Researcher: The target is an Actinomycetes protein of the nuclear transport factor 2 family: MSTPATVLTPSTESASEALRSLYTALAAGDVAGVTARLHPDVVVVEPHELPYGGIHQGRDAFLHNVLGVMMSHAAVTLETFELYEGADGATGVLHGTLTAHTSGEQLPLHMVEVHRITDGRSTRMEIYLENPAALAAFYRRNPAPASA

The starting binder is a nanobody: QVQLVESGGGLVQAGDSLRLSCAASGRTDGIFAMAWFRQAPGKEREFVAAIMWFGDGTYYADSVRGRFTISKDNAKNTVNLRMNSLKSEDTAIYYCAAIERFGVDLGAPPSGYDYWGQGTQVTVSS

Predicted complex (target, then binder):
Amino acid sequence: MSTPATVLTPSTESASEALRSLYTALAAGDVAGVTARLHPDVVVVEPHELPYGGIHQGRDAFLHNVLGVMMSHAAVTLETFELYEGADGATGVLHGTLTAHTSGEQLPLHMVEVHRITDGRSTRMEIYLENPAALAAFYRRNPAPASA
Amino acid sequence: QVQLVESGGGLVQAGDSLRLSCAASGRTDGIFAMAWFRQAPGKEREFVAAIMWFGDGTYYADSVRGRFTISKDNAKNTVNLRMNSLKSEDTAIYYCAAIERFGVDLGAPPSGYDYWGQGTQVTVSS
Repeated sequence: MSTPATVLTPSTESASEALRSLYTALAAGDVAGVTARLHPDVVVVEPHELPYGGIHQGRDAFLHNVLGVMMSHAAVTLETFELYEGADGATGVLHGTLTAHTSGEQLPLHMVEVHRITDGRSTRMEIYLENPAALAAFYRRNPAPASA
Repeated sequence: QVQLVESGGGLVQAGDSLRLSCAASGRTDGIFAMAWFRQAPGKEREFVAAIMWFGDGTYYADSVRGRFTISKDNAKNTVNLRMNSLKSEDTAIYYCAAIERFGVDLGAPPSGYDYWGQGTQVTVSS
């Protein structure tokens, strides 16, 4: 291997380090950074109560049907996250705030994401919400801005 | 690192339709959304319409809702604006813009957008 100055960081990282990179990109709104940490075939499981509830197969499905739908209703700010290393991946406990585009109404968001991680990319993401009913109701009160 | 090129501007009569196109090139893999803004003489640049690159989200200024339609072709990296029922107050330079970040208001001021085209003139005469 080359000198430490030429190779500033090791190429190997833990599941928690990969998930930290994903959440750092999410907090910055960095689309390319998020994409780099998701396997193209990632499976995403969302609470059934949400407009994007259920199983989403693939990174493109996640971007279009989960993030895209969420962002159509509200701006999302990821405020804090804590990481816990697991056997086949890592778990994140996240706090954020939604701000509805049309009303400005804010809703605190508290959730847990259980990630399976292979080769620095999430292959499965299961989302658990502290209060899915409150989020579902928030979306109903705050529909996406009308196109017309 | 992203270049945006508008086309399709011109001189039309009130009531006519016009289609603008914006082609994105360069490092486009991070684009989250694309938008159209416009600037009339002596006025500030104002939001017209936006479309998310992922998903089906579209957003319109009240002044154009129902008359303008934004659409995209991800394979060609293009965004289009079909403008129907044009009015003299639609006269402006129309700018294509792109944003590489999600989590921002797509109808926000121009300062929220990362890349801009050179603009294309639309003139609507009565």

With both numbered sequentially, where do they meet?

Modeller: The binder's CDR loops lie against the target's helices around Val31 and Met71 and its tail near Pro145. Every structure and outcome here is computed, with nothing measured experimentally.

Researcher: Up, down or flat: how does Phe102Gln affect binding?

Modeller: Down, as predicted. The binder's Phe102, in CDR3, packs against target Leu26, Gly29, Val31 and Met71. The mutant has no reliable pose; polar glutamine probably suits this greasy patch poorly.

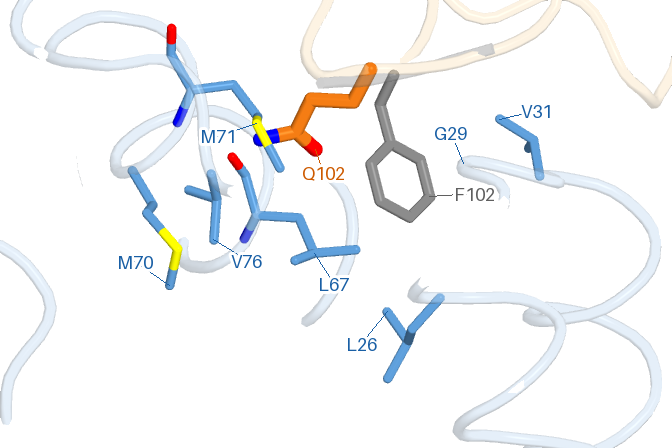
Phe102Gln overlaid on the earlier pose near target Leu26, Val31 and Met71, with the old side chain gray, the new orange and the target blue. Each close-up shows one of several predicted models, with close polar atoms joined by dashes; the discussion ignores those that don't recur across predictions.

Researcher: What does Phe54Thr do to affinity?

Modeller: Predicted affinity decreases. In CDR2, the ring rests on target Leu63 and His64. Threonine may be too short to cover them, and the docking becomes uncertain.

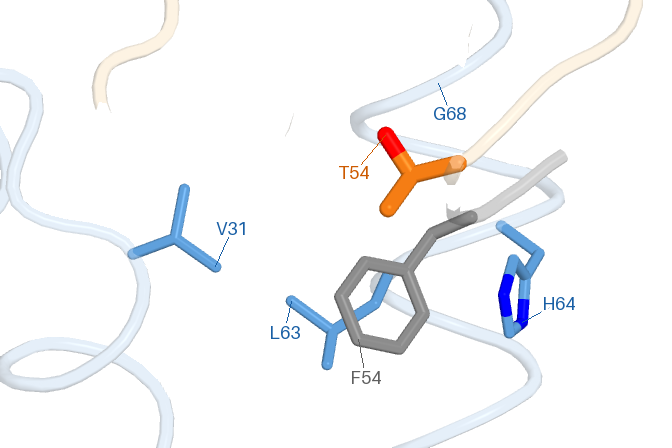
Phe54Thr beside target Leu63 and His64.

Researcher: Would Thr58Leu hold the target more firmly?

Modeller: No, about as firmly, by prediction. This CDR2 threonine grazes target Pro145 and Ser147; leucine leans on Ala146 instead, apparently an even trade.

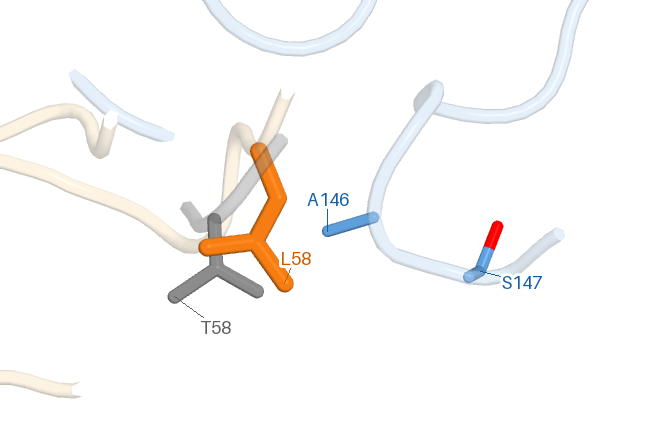
Thr58Leu beside target Ala146 and Ser147.

Researcher: Suppose we swap in Thr58Glu + Arg101Thr + Gly103Gln. An upgrade?

Modeller: No, a predicted downgrade. Of these, only CDR3's Arg101 has real packing, against target Gly29. The mutant cannot be placed confidently, and no single substitution can be blamed.

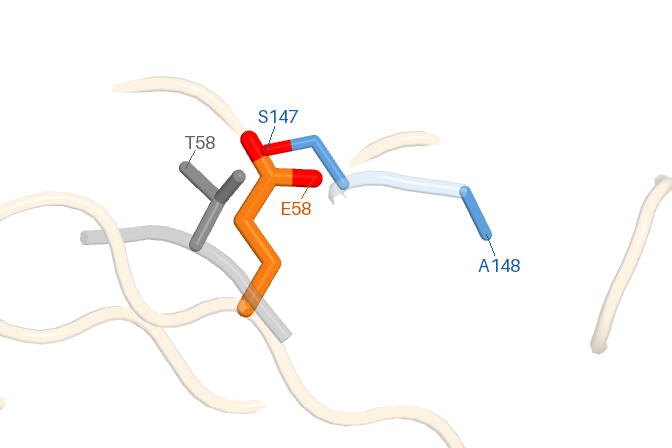
Thr58Glu beside target Ser147 and Ala148.

Researcher: Which way does Phe54Val move binding?

Modeller: Down, computationally, with no dependable pose. Valine is nonpolar yet fares like threonine, suggesting that target Leu63 and His64 need a larger or flatter partner.

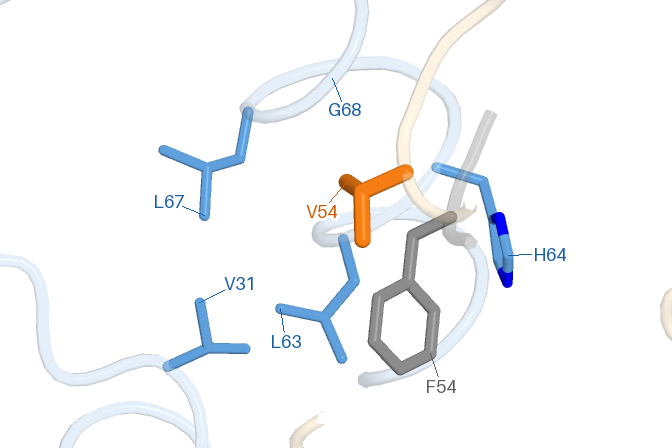
Phe54Val beside target Leu63, His64 and Leu67.

Researcher: Evaluate Met52His + Phe54Ile + Phe102Ala.

Modeller: Modelled affinity decreases, and no clear pose emerges. Both contacting rings go, along with the CDR2 methionine lying on target Gly68 and Ser72, so the causes are entangled.

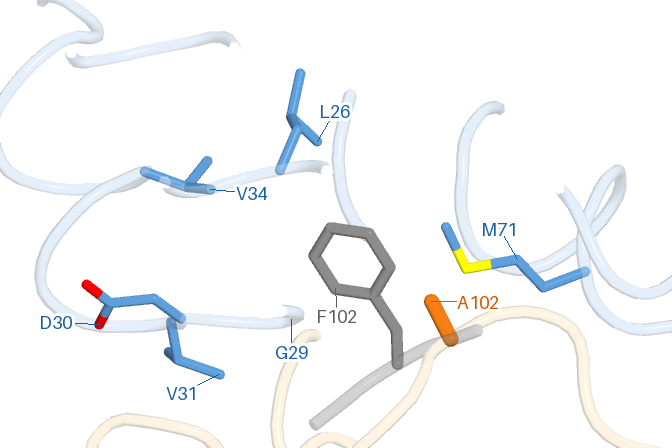
Phe102Ala beside target Leu26, Val31 and Met71.

Researcher: Would Met52Gln give a firmer hold?

Modeller: Yes, a far firmer predicted hold. Methionine only packs; glutamine hydrogen-bonds to the backbone of target Gly68 and Ser72 while packing against Met71 and Ser72. Its amide probably satisfies exposed backbone groups at a similar reach. This becomes the running best.

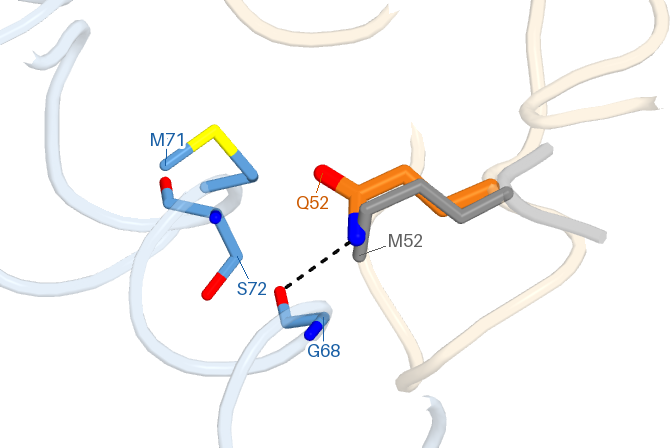
Met52Gln beside target Gly68, Met71 and Ser72.

Researcher: Is adding Arg101Tyr an upgrade?

Modeller: No, a computed downgrade. In the running best, arginine merely brushes target Ala28 and Gly29, whereas tyrosine packs on Gly29. Those contacts don't explain the loss.

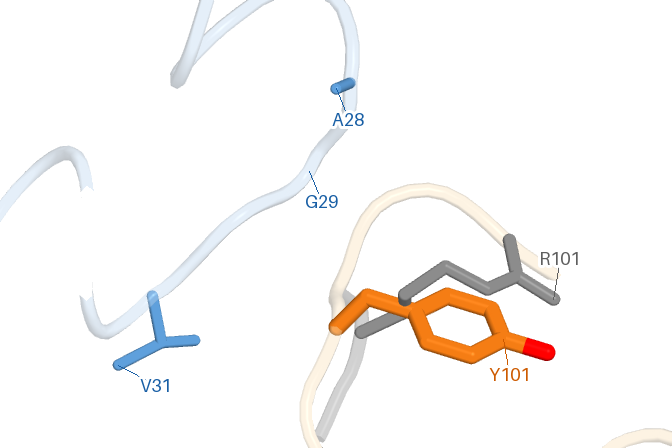
Arg101Tyr beside target Ala28 and Gly29.

Researcher: Tyr59Asp: up, down or flat?

Modeller: Sharply down, the prediction says. This CDR2 tyrosine lies against target Pro145, while aspartate makes no lasting contact. Rings pack well on proline, which a short, charged side chain probably cannot match.

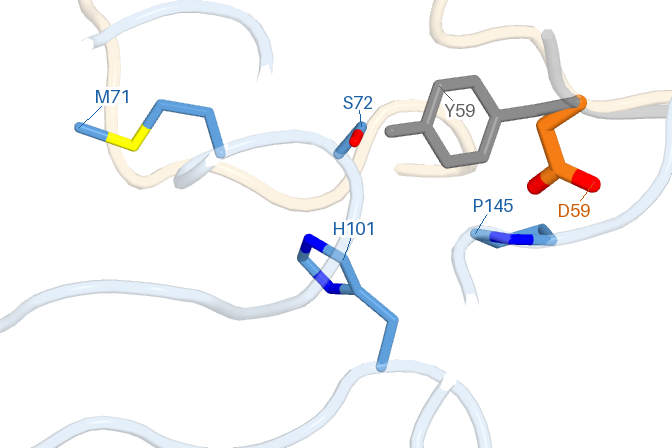
Tyr59Asp near target Ser72, His101 and Pro145.

Researcher: How does Asp29His + Gly55Val + Phe102Ala affect affinity?

Modeller: Predicted affinity falls steeply, leaving no trustworthy pose. The binder's Asp29, in CDR1, only skims target Val31, but its Gly55 and Phe102 form backbone hydrogen bonds with target His64 and Gly29, respectively. Losing the ring is a plausible cause, though not isolated.

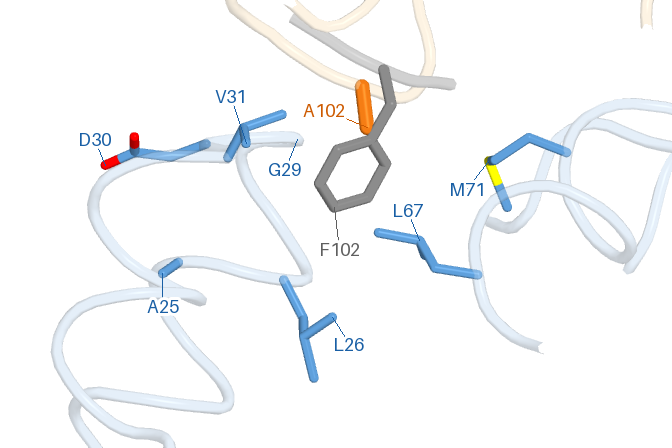
Phe102Ala overlaid on the earlier pose near target Leu26, Val31 and Met71.

Researcher: Would Phe32Lys + Gln52Lys + Tyr59Thr grip more firmly?

Modeller: No, far less firmly, as modelled, and the placement is uncertain. CDR1's Phe32 covers target Val31 and Met71, an unlikely home for a charge. The glutamine and the ring on target Pro145 go too, so any could contribute.

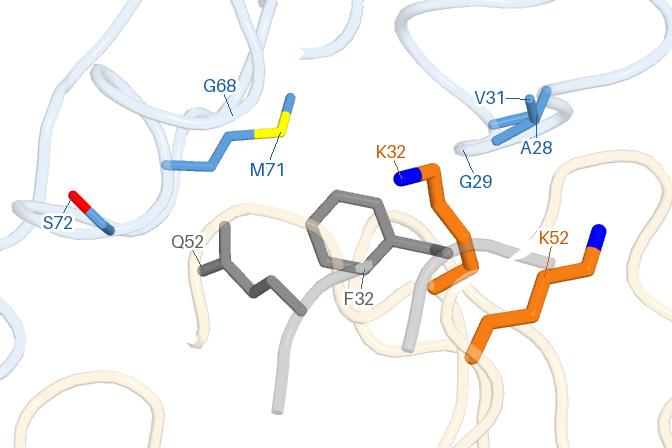
Phe32Lys and Gln52Lys near target Val31, Gly68, Met71 and Ser72.

Researcher: Suppose we try Gly103Val alone. An upgrade?

Modeller: No, a large predicted downgrade, without a settled pose. Glycine just touches target Met71 and Ala75. Valine may crowd them or prevent a backbone shape CDR3 needs.

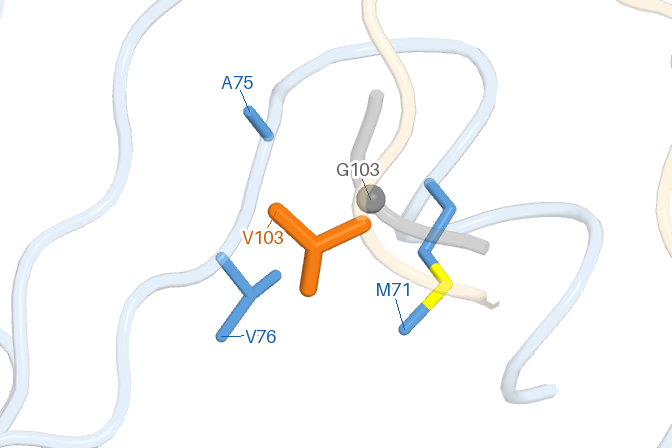
Gly103Val beside target Met71, Ala75 and Val76.

Researcher: Where does Trp53Lys take binding?

Modeller: Up, by prediction. Both side chains at this CDR2 position barely reach target His64, so the contacts leave the gain unexplained. Lys53 joins Gln52 in the running best.

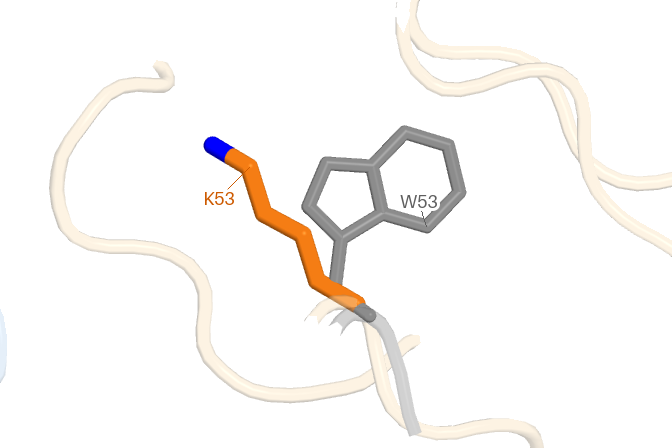
Trp53Lys, with no target residue close enough to draw.

Researcher: Assess the effect of Tyr59Arg.

Modeller: No discernible effect on predicted affinity. Arginine keeps the packing against target Pro145, perhaps because its long chain and flat end can stand in for a ring. Tyrosine stays.

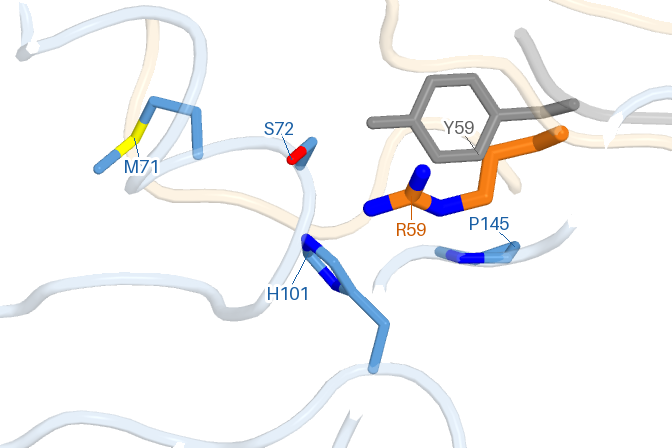
Tyr59Arg near target Ser72, His101 and Pro145.

Researcher: Would Arg27Thr + Phe54Tyr + Tyr59Phe hold on more firmly?

Modeller: Yes, more firmly in the prediction. Binder position 27, in CDR1, makes no stable contact either way. Tyr54 retains the phenylalanine's packing on target Val31, Leu63 and His64, while Phe59 adds target Ser72 and His101 to Pro145. That broader packing may help, but credit belongs to the trio, which enters the running best.

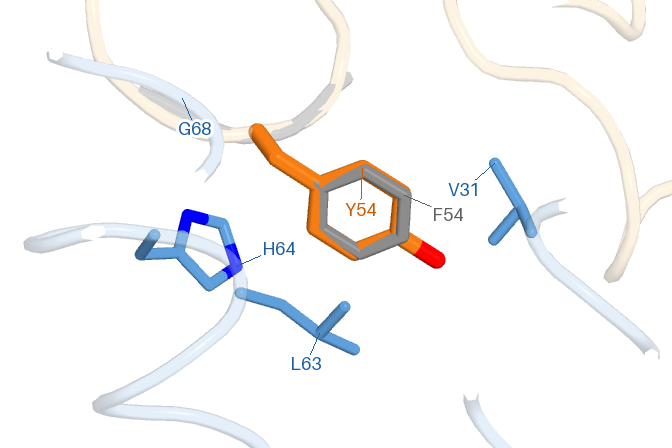
Phe54Tyr beside target Val31, Leu63 and His64.

Researcher: Is swapping in Gly30Asp an upgrade?

Modeller: No, computationally a wash. This CDR1 glycine grazes target Val31, and aspartate grazes target Ala32 as well, probably too lightly to matter. Glycine stays.

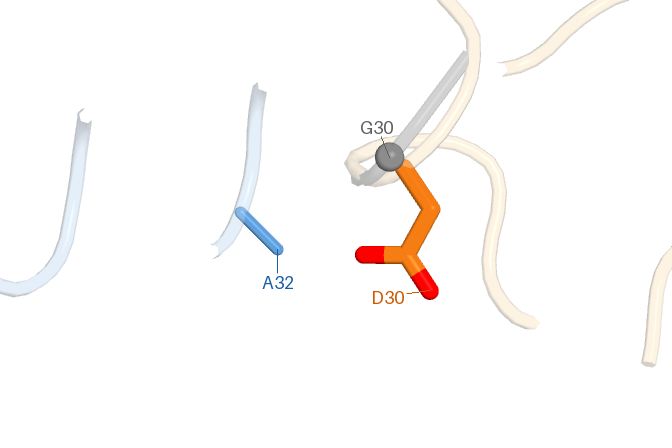
Gly30Asp near target Ala32.

Researcher: And Phe59Ser + Arg101His + Phe102Leu: up, down or flat?

Modeller: Far down, as predicted. Ser59 loses steady contact, and the binder's His101 only brushes target Ala28 and Gly29. Leu102 keeps the backbone bond to target Gly29 but no longer packs on target Leu26, Asp30, Val34 or Met71. Elsewhere, Gln52 loses target Met71, Tyr54 loses target Val31, and Gly103 loses a backbone bond to target Val76. The smaller side chains seem to loosen the whole interface, though their shares are unknown.

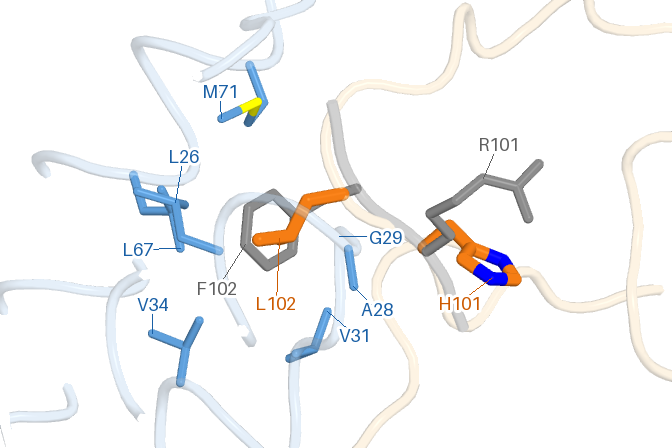
Phe102Leu and Arg101His near target Leu26, Gly29, Val31 and Met71.

Researcher: Which design is best overall?

Modeller: The one carrying Arg27Thr + Met52Gln + Trp53Lys + Phe54Tyr + Tyr59Phe. It has a confident pose and is predicted to bind far better than the start: QVQLVESGGGLVQAGDSLRLSCAASGTTDGIFAMAWFRQAPGKEREFVAAIQKYGDGTFYADSVRGRFTISKDNAKNTVNLRMNSLKSEDTAIYYCAAIERFGVDLGAPPSGYDYWGQGTQVTVSS

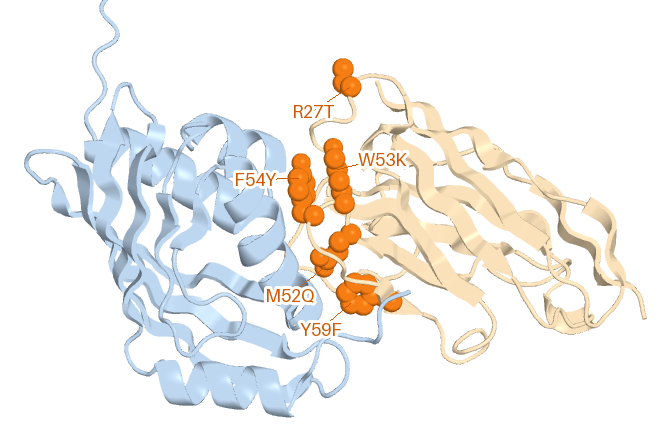
The final complex, target pale blue and binder pale orange, with side chains that differ from the start as orange spheres.

Researcher: What does this target want from a binder?

Modeller: The predictions favor aromatic cover for its nonpolar surface: Phe102 across target Leu26, Val31, Val34, Leu67 and Met71, Phe32 on target Val31 and Met71, and a ring at binder position 54 on target Leu63 and His64. Position 59 needs enough bulk to reach target Pro145, whether phenylalanine, tyrosine or arginine.

They also favor hydrogen bonds to the target's backbone, from the side chain of Gln52 and the main chain of Gly55, Phe102 and Gly103. Lys53 and Arg101 are preferred for reasons the contacts don't reveal, while binder positions 30 and 58 tolerate the single substitutions tried.

The predictions argue against short side chains at 54 or 59, replacing Phe102, and adding bulk at Gly103. Phe32 and Gly55 look worth keeping, though they are only ever changed alongside other residues.